User: The target is the bacterial tRNA threonylcarbamoyladenosine biosynthesis protein TsaE: MTHTVPPRPTGSSGPTTPTAPTATRQLVLADETATAALAARLAAALEPGMVLWLSGGLGAGKTTLVRGVLRALGHTGKVRSPTFTLLEPYNLVRFPVYHFDFYRFSSADEWRDAGFDEYFRGAGACLVEWPELAGPDLPRADLAIRLGFADDDAERTGDARIAQLDAFGDAGLRCLNAAAAAS

The starting minibinder is: HRPTPEERAAFREFLREFRRQMRELFERIMRDGGDPRAFRRGFMEFPLRQKRKFEAQFGEDNDELYDLLVEAYWERFREFRAEFGRFRAAQ

Modelled complex:
Amino acid sequence: MTHTVPPRPTGSSGPTTPTAPTATRQLVLADETATAALAARLAAALEPGMVLWLSGGLGAGKTTLVRGVLRALGHTGKVRSPTFTLLEPYNLVRFPVYHFDFYRFSSADEWRDAGFDEYFRGAGACLVEWPELAGPDLPRADLAIRLGFADDDAERTGDARIAQLDAFGDAGLRCLNAAAAAS
Amino acid sequence: HRPTPEERAAFREFLREFRRQMRELFERIMRDGGDPRAFRRGFMEFPLRQKRKFEAQFGEDNDELYDLLVEAYWERFREFRAEFGRFRAAQ
Repeated sequence: MTHTVPPRPTGSSGPTTPTAPTATRQLVLADETATAALAARLAAALEPGMVLWLSGGLGAGKTTLVRGVLRALGHTGKVRSPTFTLLEPYNLVRFPVYHFDFYRFSSADEWRDAGFDEYFRGAGACLVEWPELAGPDLPRADLAIRLGFADDDAERTGDARIAQLDAFGDAGLRCLNAAAAAS
Repeated sequence: HRPTPEERAAFREFLREFRRQMRELFERIMRDGGDPRAFRRGFMEFPLRQKRKFEAQFGEDNDELYDLLVEAYWERFREFRAEFGRFRAAQ
């Protein structure tokens, strides 16, 4: 079995990640059940210190994916995008998880001056929505996930998505392989 | 959850105090020389503290009141950011 796809240039895809991906994959998510299954596989592969980027337009499923990951890690409370606080910490049994959303912030780098960069250096895992709005100092993703709709919207039913996964380094590759494993 | 009349009244008082504290934060930053790092840190930390206060008083399931708080923050933050930018440009 091979996981290799020729690396894509990363210079135009949002926050600064100067290296080509170690591997890439495309997954079709037929419905929300498929999104939940992907979330569970990601959760199982999540390690302390990992950074996951989640990009895609409004309604593409980023927060739904985060909710699924947190649920699989044992969180039972409400999950909403942290557009007010920029960051929502989850103190989970295995390790903390930090959910970021940069949607409403229009100035790159402001999060670092507030000291939020400490969360990326700690033992927790970071799930980052809208990483392209955080500027060049956002730490490199181990896995970047871009969600989109599976068809042109003229025939859209609303459920199907495509997930593009780019892995960076060994931790990202482990996470990508887990995410891409057949059910 | 729909807010009760009691929760709505308490929320109006919460918002009044929220706005007062937000203005005090901005005024303190400006009085201390308008340091850009203090501005960013203050306005990144302020919503975290206010969310905790909100949840302690209204719980996690008051989405209607929470959404009103979020809009109140961003409306006022944008005004302060614009005023701060003008101050910095005049330096």

Where does it sit?

Model: Its second and third helices cover the target loops carrying F84 and R104, and a helical stretch bearing E110, D113 and A114. All structures and binding outcomes here are computed, and none has experimental support.

User: The first trial is K51N. Binder K51 lies against target F84 and T85 and forms a salt bridge with E88. Is the binder improved?

Model: It appears not; predicted binding worsens. The variant has no reliable pose, but asparagine is probably too short for that packing and lacks the charge.

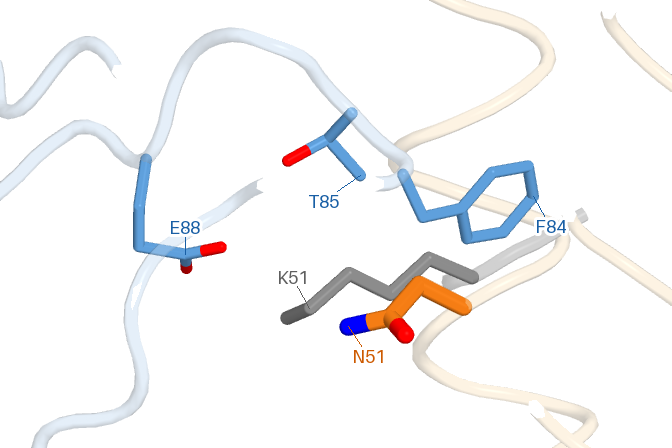
K51N by target F84, T85 and E88, with the old side chain gray, the new orange and target residues blue. The close-ups each come from a single predicted structure, whose polar contacts are dashed; the text counts only contacts that most of the models share.

User: Binder R41 rests on target A114, while R81 hydrogen-bonds to S106 and pairs with E110. Suppose R41K and R81K were present. Would this be a poorer binder?

Model: No, it is predicted to be about as good, so the start remains the incumbent. K41 only grazes A114, but K81 preserves both polar interactions.

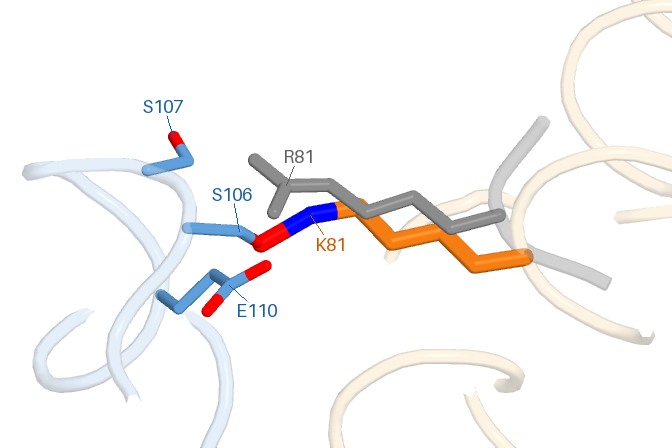
R81K near target S106, S107 and E110.

User: Binder M44 nestles against target L86, F105, A114 and F116, P47 meets F84 and T85, and E45 has no stable partner. Does the M44L, E45W, P47F variant hold on as well?

Model: No, it is predicted to hold on less well. Its placement is uncertain, and no single mutation can be blamed.

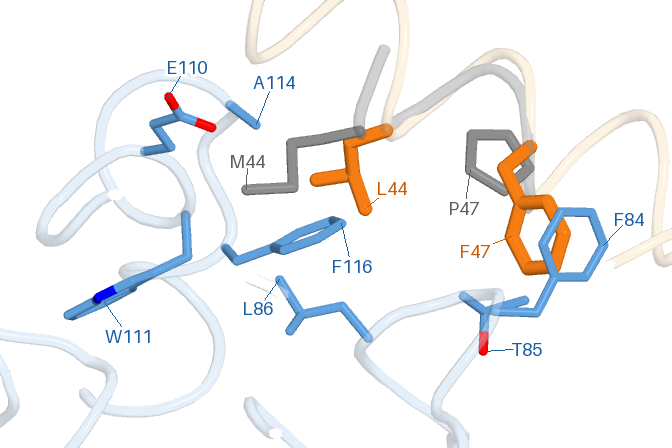
M44L and P47F overlaid on the earlier pose, by target F84, T85, L86, A114 and F116.

User: Binder R37 brushes target D113, and R81 engages S106 and E110. Claim: R37K with R81K makes a better binder. Agree or disagree?

Model: Disagree; predicted binding is about equal, and neither is kept. K37 leaves the target, while K81 loses S106 but retains the E110 salt bridge, which may be enough.

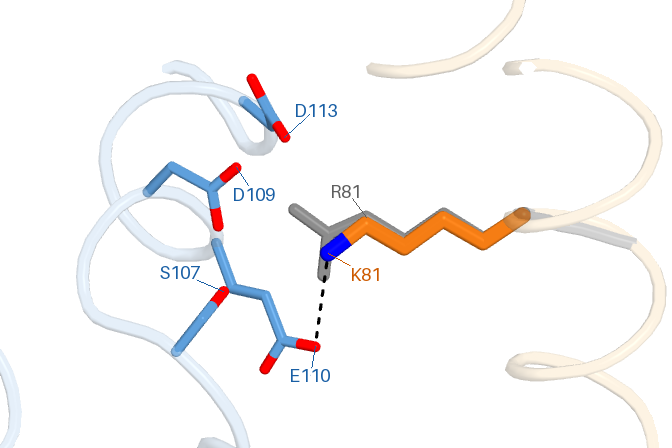
R81K by target S107, E110 and D113, with the old binder overlaid on the new pose.

User: Binder R40 lies against target E110 and D113, pairing with the latter's charge. Is the R40F variant worse at binding?

Model: No, it is predicted to be better and becomes the incumbent. F40 gives up the salt bridge but covers E110, D113 and now A114. Despite its acidity, this patch seems to reward a ring lying across its carbon atoms.

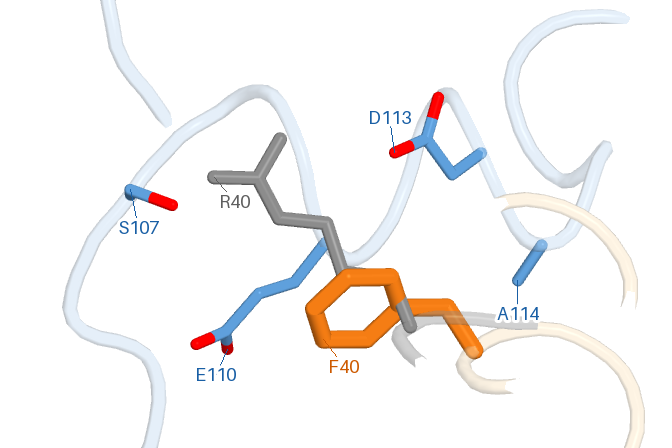
R40F beside target E110, D113 and A114.

User: Binder Y66 leans on target R80 and F84. Assume Y66E were introduced. Is binding predicted to drop?

Model: Yes, it is predicted to drop. E66 forms salt bridges with target K78 and R80, and binder D67 also pairs with R80. These apparently cannot replace the ring's packing and binder E60's lost backbone hydrogen bond to R80.

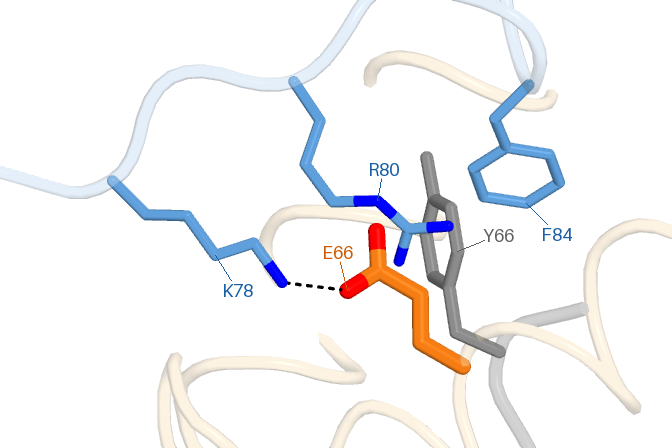
Y66E with target K78, R80 and F84.

User: Binder F40 covers target E110, D113 and A114. Is the binder improved by F40Q?

Model: It appears not; predicted binding worsens greatly. Q40 hydrogen-bonds to the target's R112 backbone and touches D113, A114 and G115, while binder M44 loses F105 and E71 loses R104. The polar side chain may shift how the binder sits.

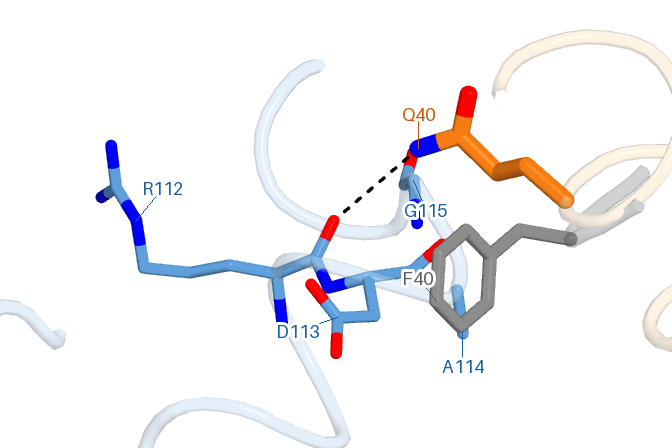
F40Q by target R112 through G115, with the old binder overlaid on the new pose.

User: Binder M44 now touches target F105, A114 and F116, and G85 has no lasting contact. Suppose M44F and G85Y were present. Would the binder be poorer?

Model: No, it is predicted to be better, and both carry forward. F44 adds target L86 and E110, Y85 hydrogen-bonds to E110, and binder W74 gains L86. Fuller hydrophobic packing, the new bond or both could be responsible.

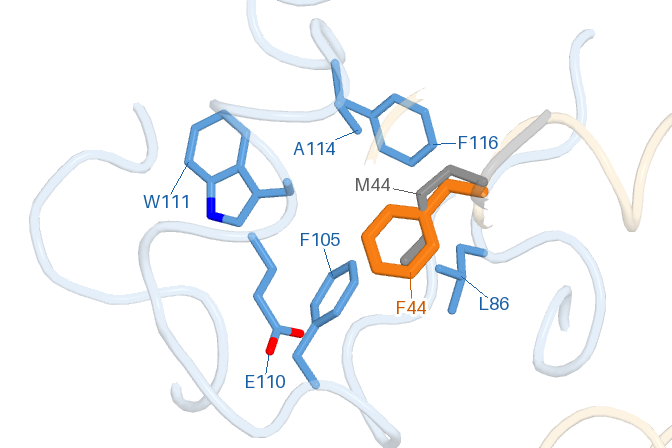
M44F among target L86, F105, E110, A114 and F116.

User: Binder K51 still touches target F84 and T85 and pairs with E88. Does the K51M variant hold on as well?

Model: No, its predicted hold is weaker. M51 keeps only F84. Since both asparagine and the longer methionine fall short, the positive charge probably matters.

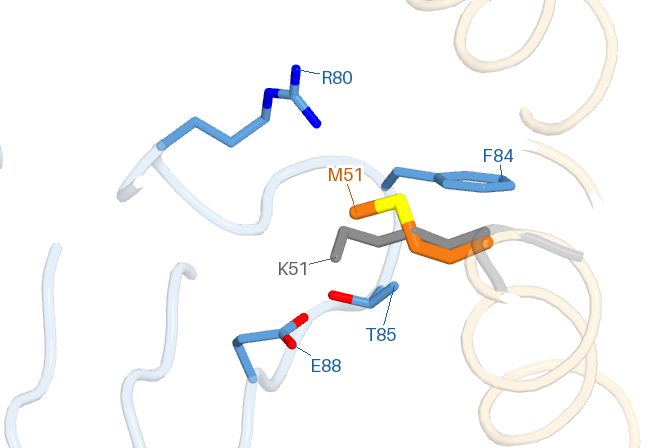
K51M near target F84, T85 and E88.

User: Binder R78, initially near target R104, has no persistent contact in the incumbent. Claim: R78D makes a better binder. Agree or disagree?

Model: Agree, it is predicted to bind better and is kept. D78 only skims R104, while binder R81 gains a hydrogen bond to that residue's backbone. Less positive charge near the target arginine plausibly helps.

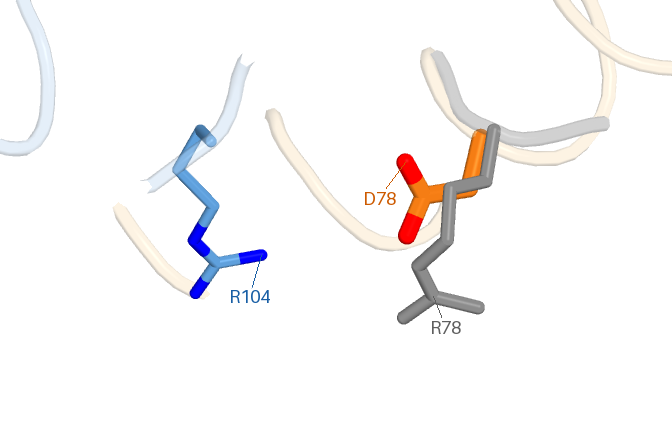
R78D beside target R104.

User: Binder W74 hydrogen-bonds to the target's T83 backbone and presses against L86 and R104. Is the W74A variant worse at binding?

Model: Yes, it is predicted to be far worse. A74 scarcely reaches R104, and binder F44 loses target E110. Tryptophan's combination of a broad ring and a hydrogen-bond donor likely anchors this region.

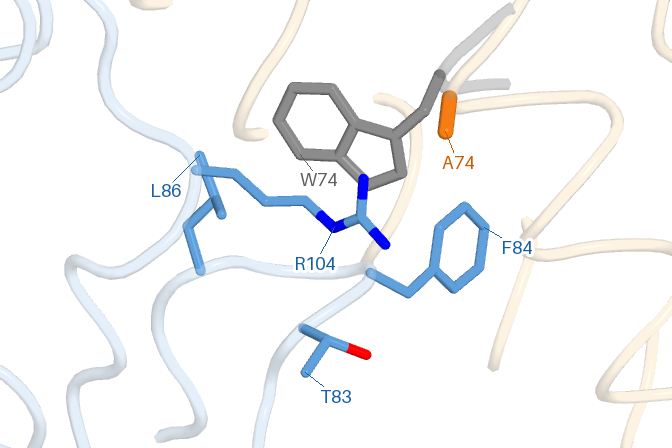
W74A with target T83, F84, L86 and R104.

User: Binder P47 meets target F84 and T85, A72 has no regular partner, and Y85 hydrogen-bonds to E110. Assume P47S, A72V and Y85E were introduced. Is binding predicted to drop?

Model: No, it is predicted to rise, and all three enter the incumbent. S47 keeps proline's partners, V72 stays off the target, and E85 sits near the like-charged E110. Binder F44 trades target L86, F105 and E110 for T85 and L87, and E60 bonds to the K78 backbone. Removing proline may relax the helix, but this trial cannot separate the mutations.

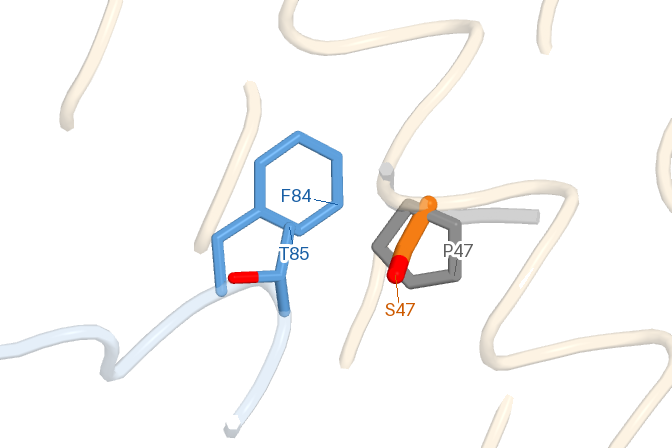
P47S against target F84 and T85.

User: Binder F40 still covers target E110, D113 and A114. Is the binder improved by F40L?

Model: It appears not; predicted binding worsens. L40 touches the same residues, so hydrophobicity alone seems insufficient, and a flat ring may fit better.

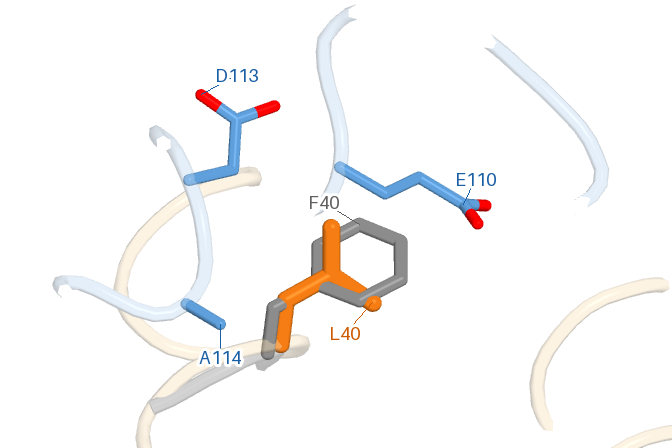
F40L beside target E110, D113 and A114.

User: Binder Q50 just grazes target F84. Suppose Q50Y were present. Would the binder be poorer?

Model: No, it is predicted to be about as good, and Q50 stays. Tyrosine also only grazes F84, so its ring probably adds little.

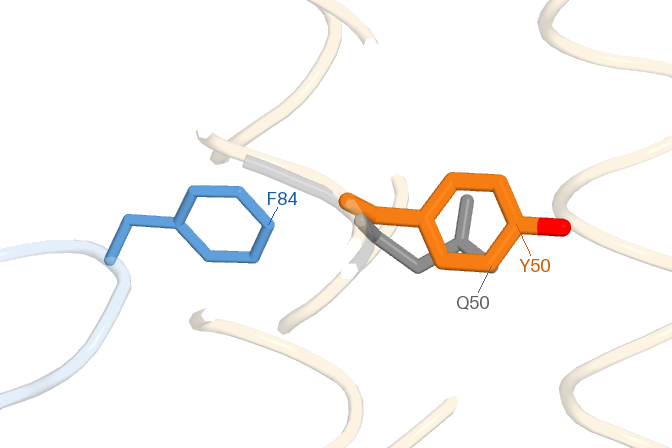
Q50Y near target F84.

User: Binder Y73 rests on target F84, while R81 bonds to S106 and pairs with E110. Does the Y73L, R81E variant hold on as well?

Model: No, its predicted hold is much weaker. L73 still meets F84, but binder F18 and S47 lose it, and E81 faces the negative E110. Repulsion and looser packing may both contribute.

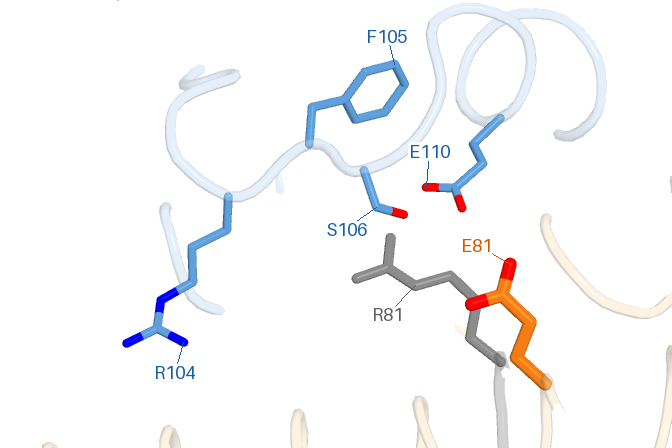
R81E by target R104, S106 and E110.

User: Binder E85 sits near target E110. Claim: the E85Y variant binds better than the incumbent. Agree or disagree?

Model: Agree, it is predicted to bind better and is retained. Y85 replaces likely repulsion with a hydrogen bond to E110. This suggests the earlier gain comes from P47S, A72V or both, despite Y85E.

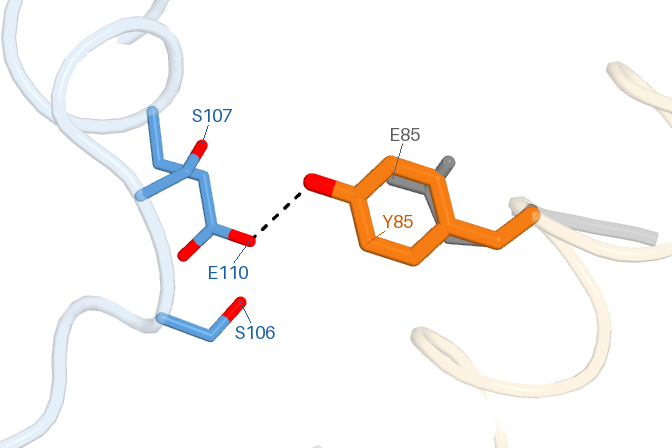
E85Y near target S106, S107 and E110.

User: Binder Y73 lies against target F84. Is the Y73M variant worse at binding?

Model: Yes, it is predicted to be worse. M73 still touches F84, binder Q50 joins it, and R52 pairs with target E88. These contacts don't explain the decline, though ring-to-ring packing may matter.

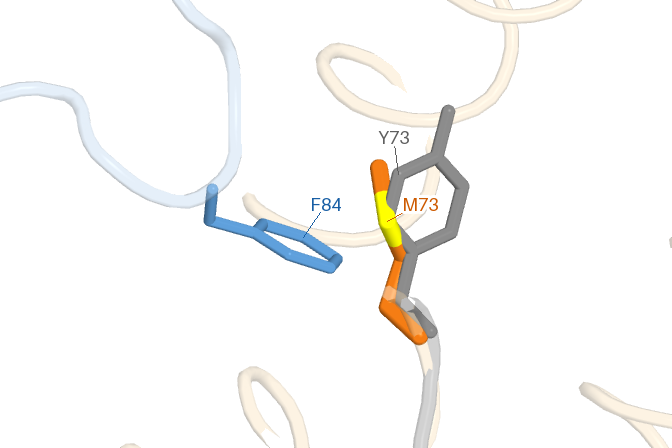
Y73M beside target F84.

User: Which design ranks highest overall?

Model: The one carrying R40F, M44F, P47S, A72V, R78D and G85Y: HRPTPEERAAFREFLREFRRQMRELFERIMRDGGDPRAFFRGFFEFSLRQKRKFEAQFGEDNDELYDLLVEVYWERFDEFRAEFYRFRAAQ

It is predicted to bind far better than the start, with a confidently modelled interface.

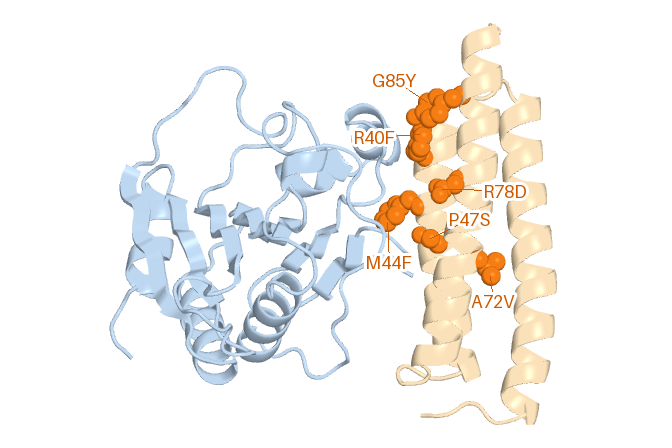
The final complex, with the target pale blue, the binder pale orange and side chains that differ from the start as orange spheres.

User: What does this target want from a binder?

Model: The predictions favor aromatic packing: binder F40 across target E110, D113 and A114, Y66 and Y73 around F84, and W74 against L86 and R104, bonded to the T83 backbone. Binder F44, S47 and V72 belong to the best design, but none is tested alone.

They also favor positive side chains at binder 51 and probably 81, facing target E88 and E110, tyrosine at 85 to hydrogen-bond with E110, and aspartate over arginine at 78, near R104. They argue against acids beside target E110, neutral replacements for binder K51, and giving up the rings at 40, 66, 73 or 74, even in exchange for new polar contacts.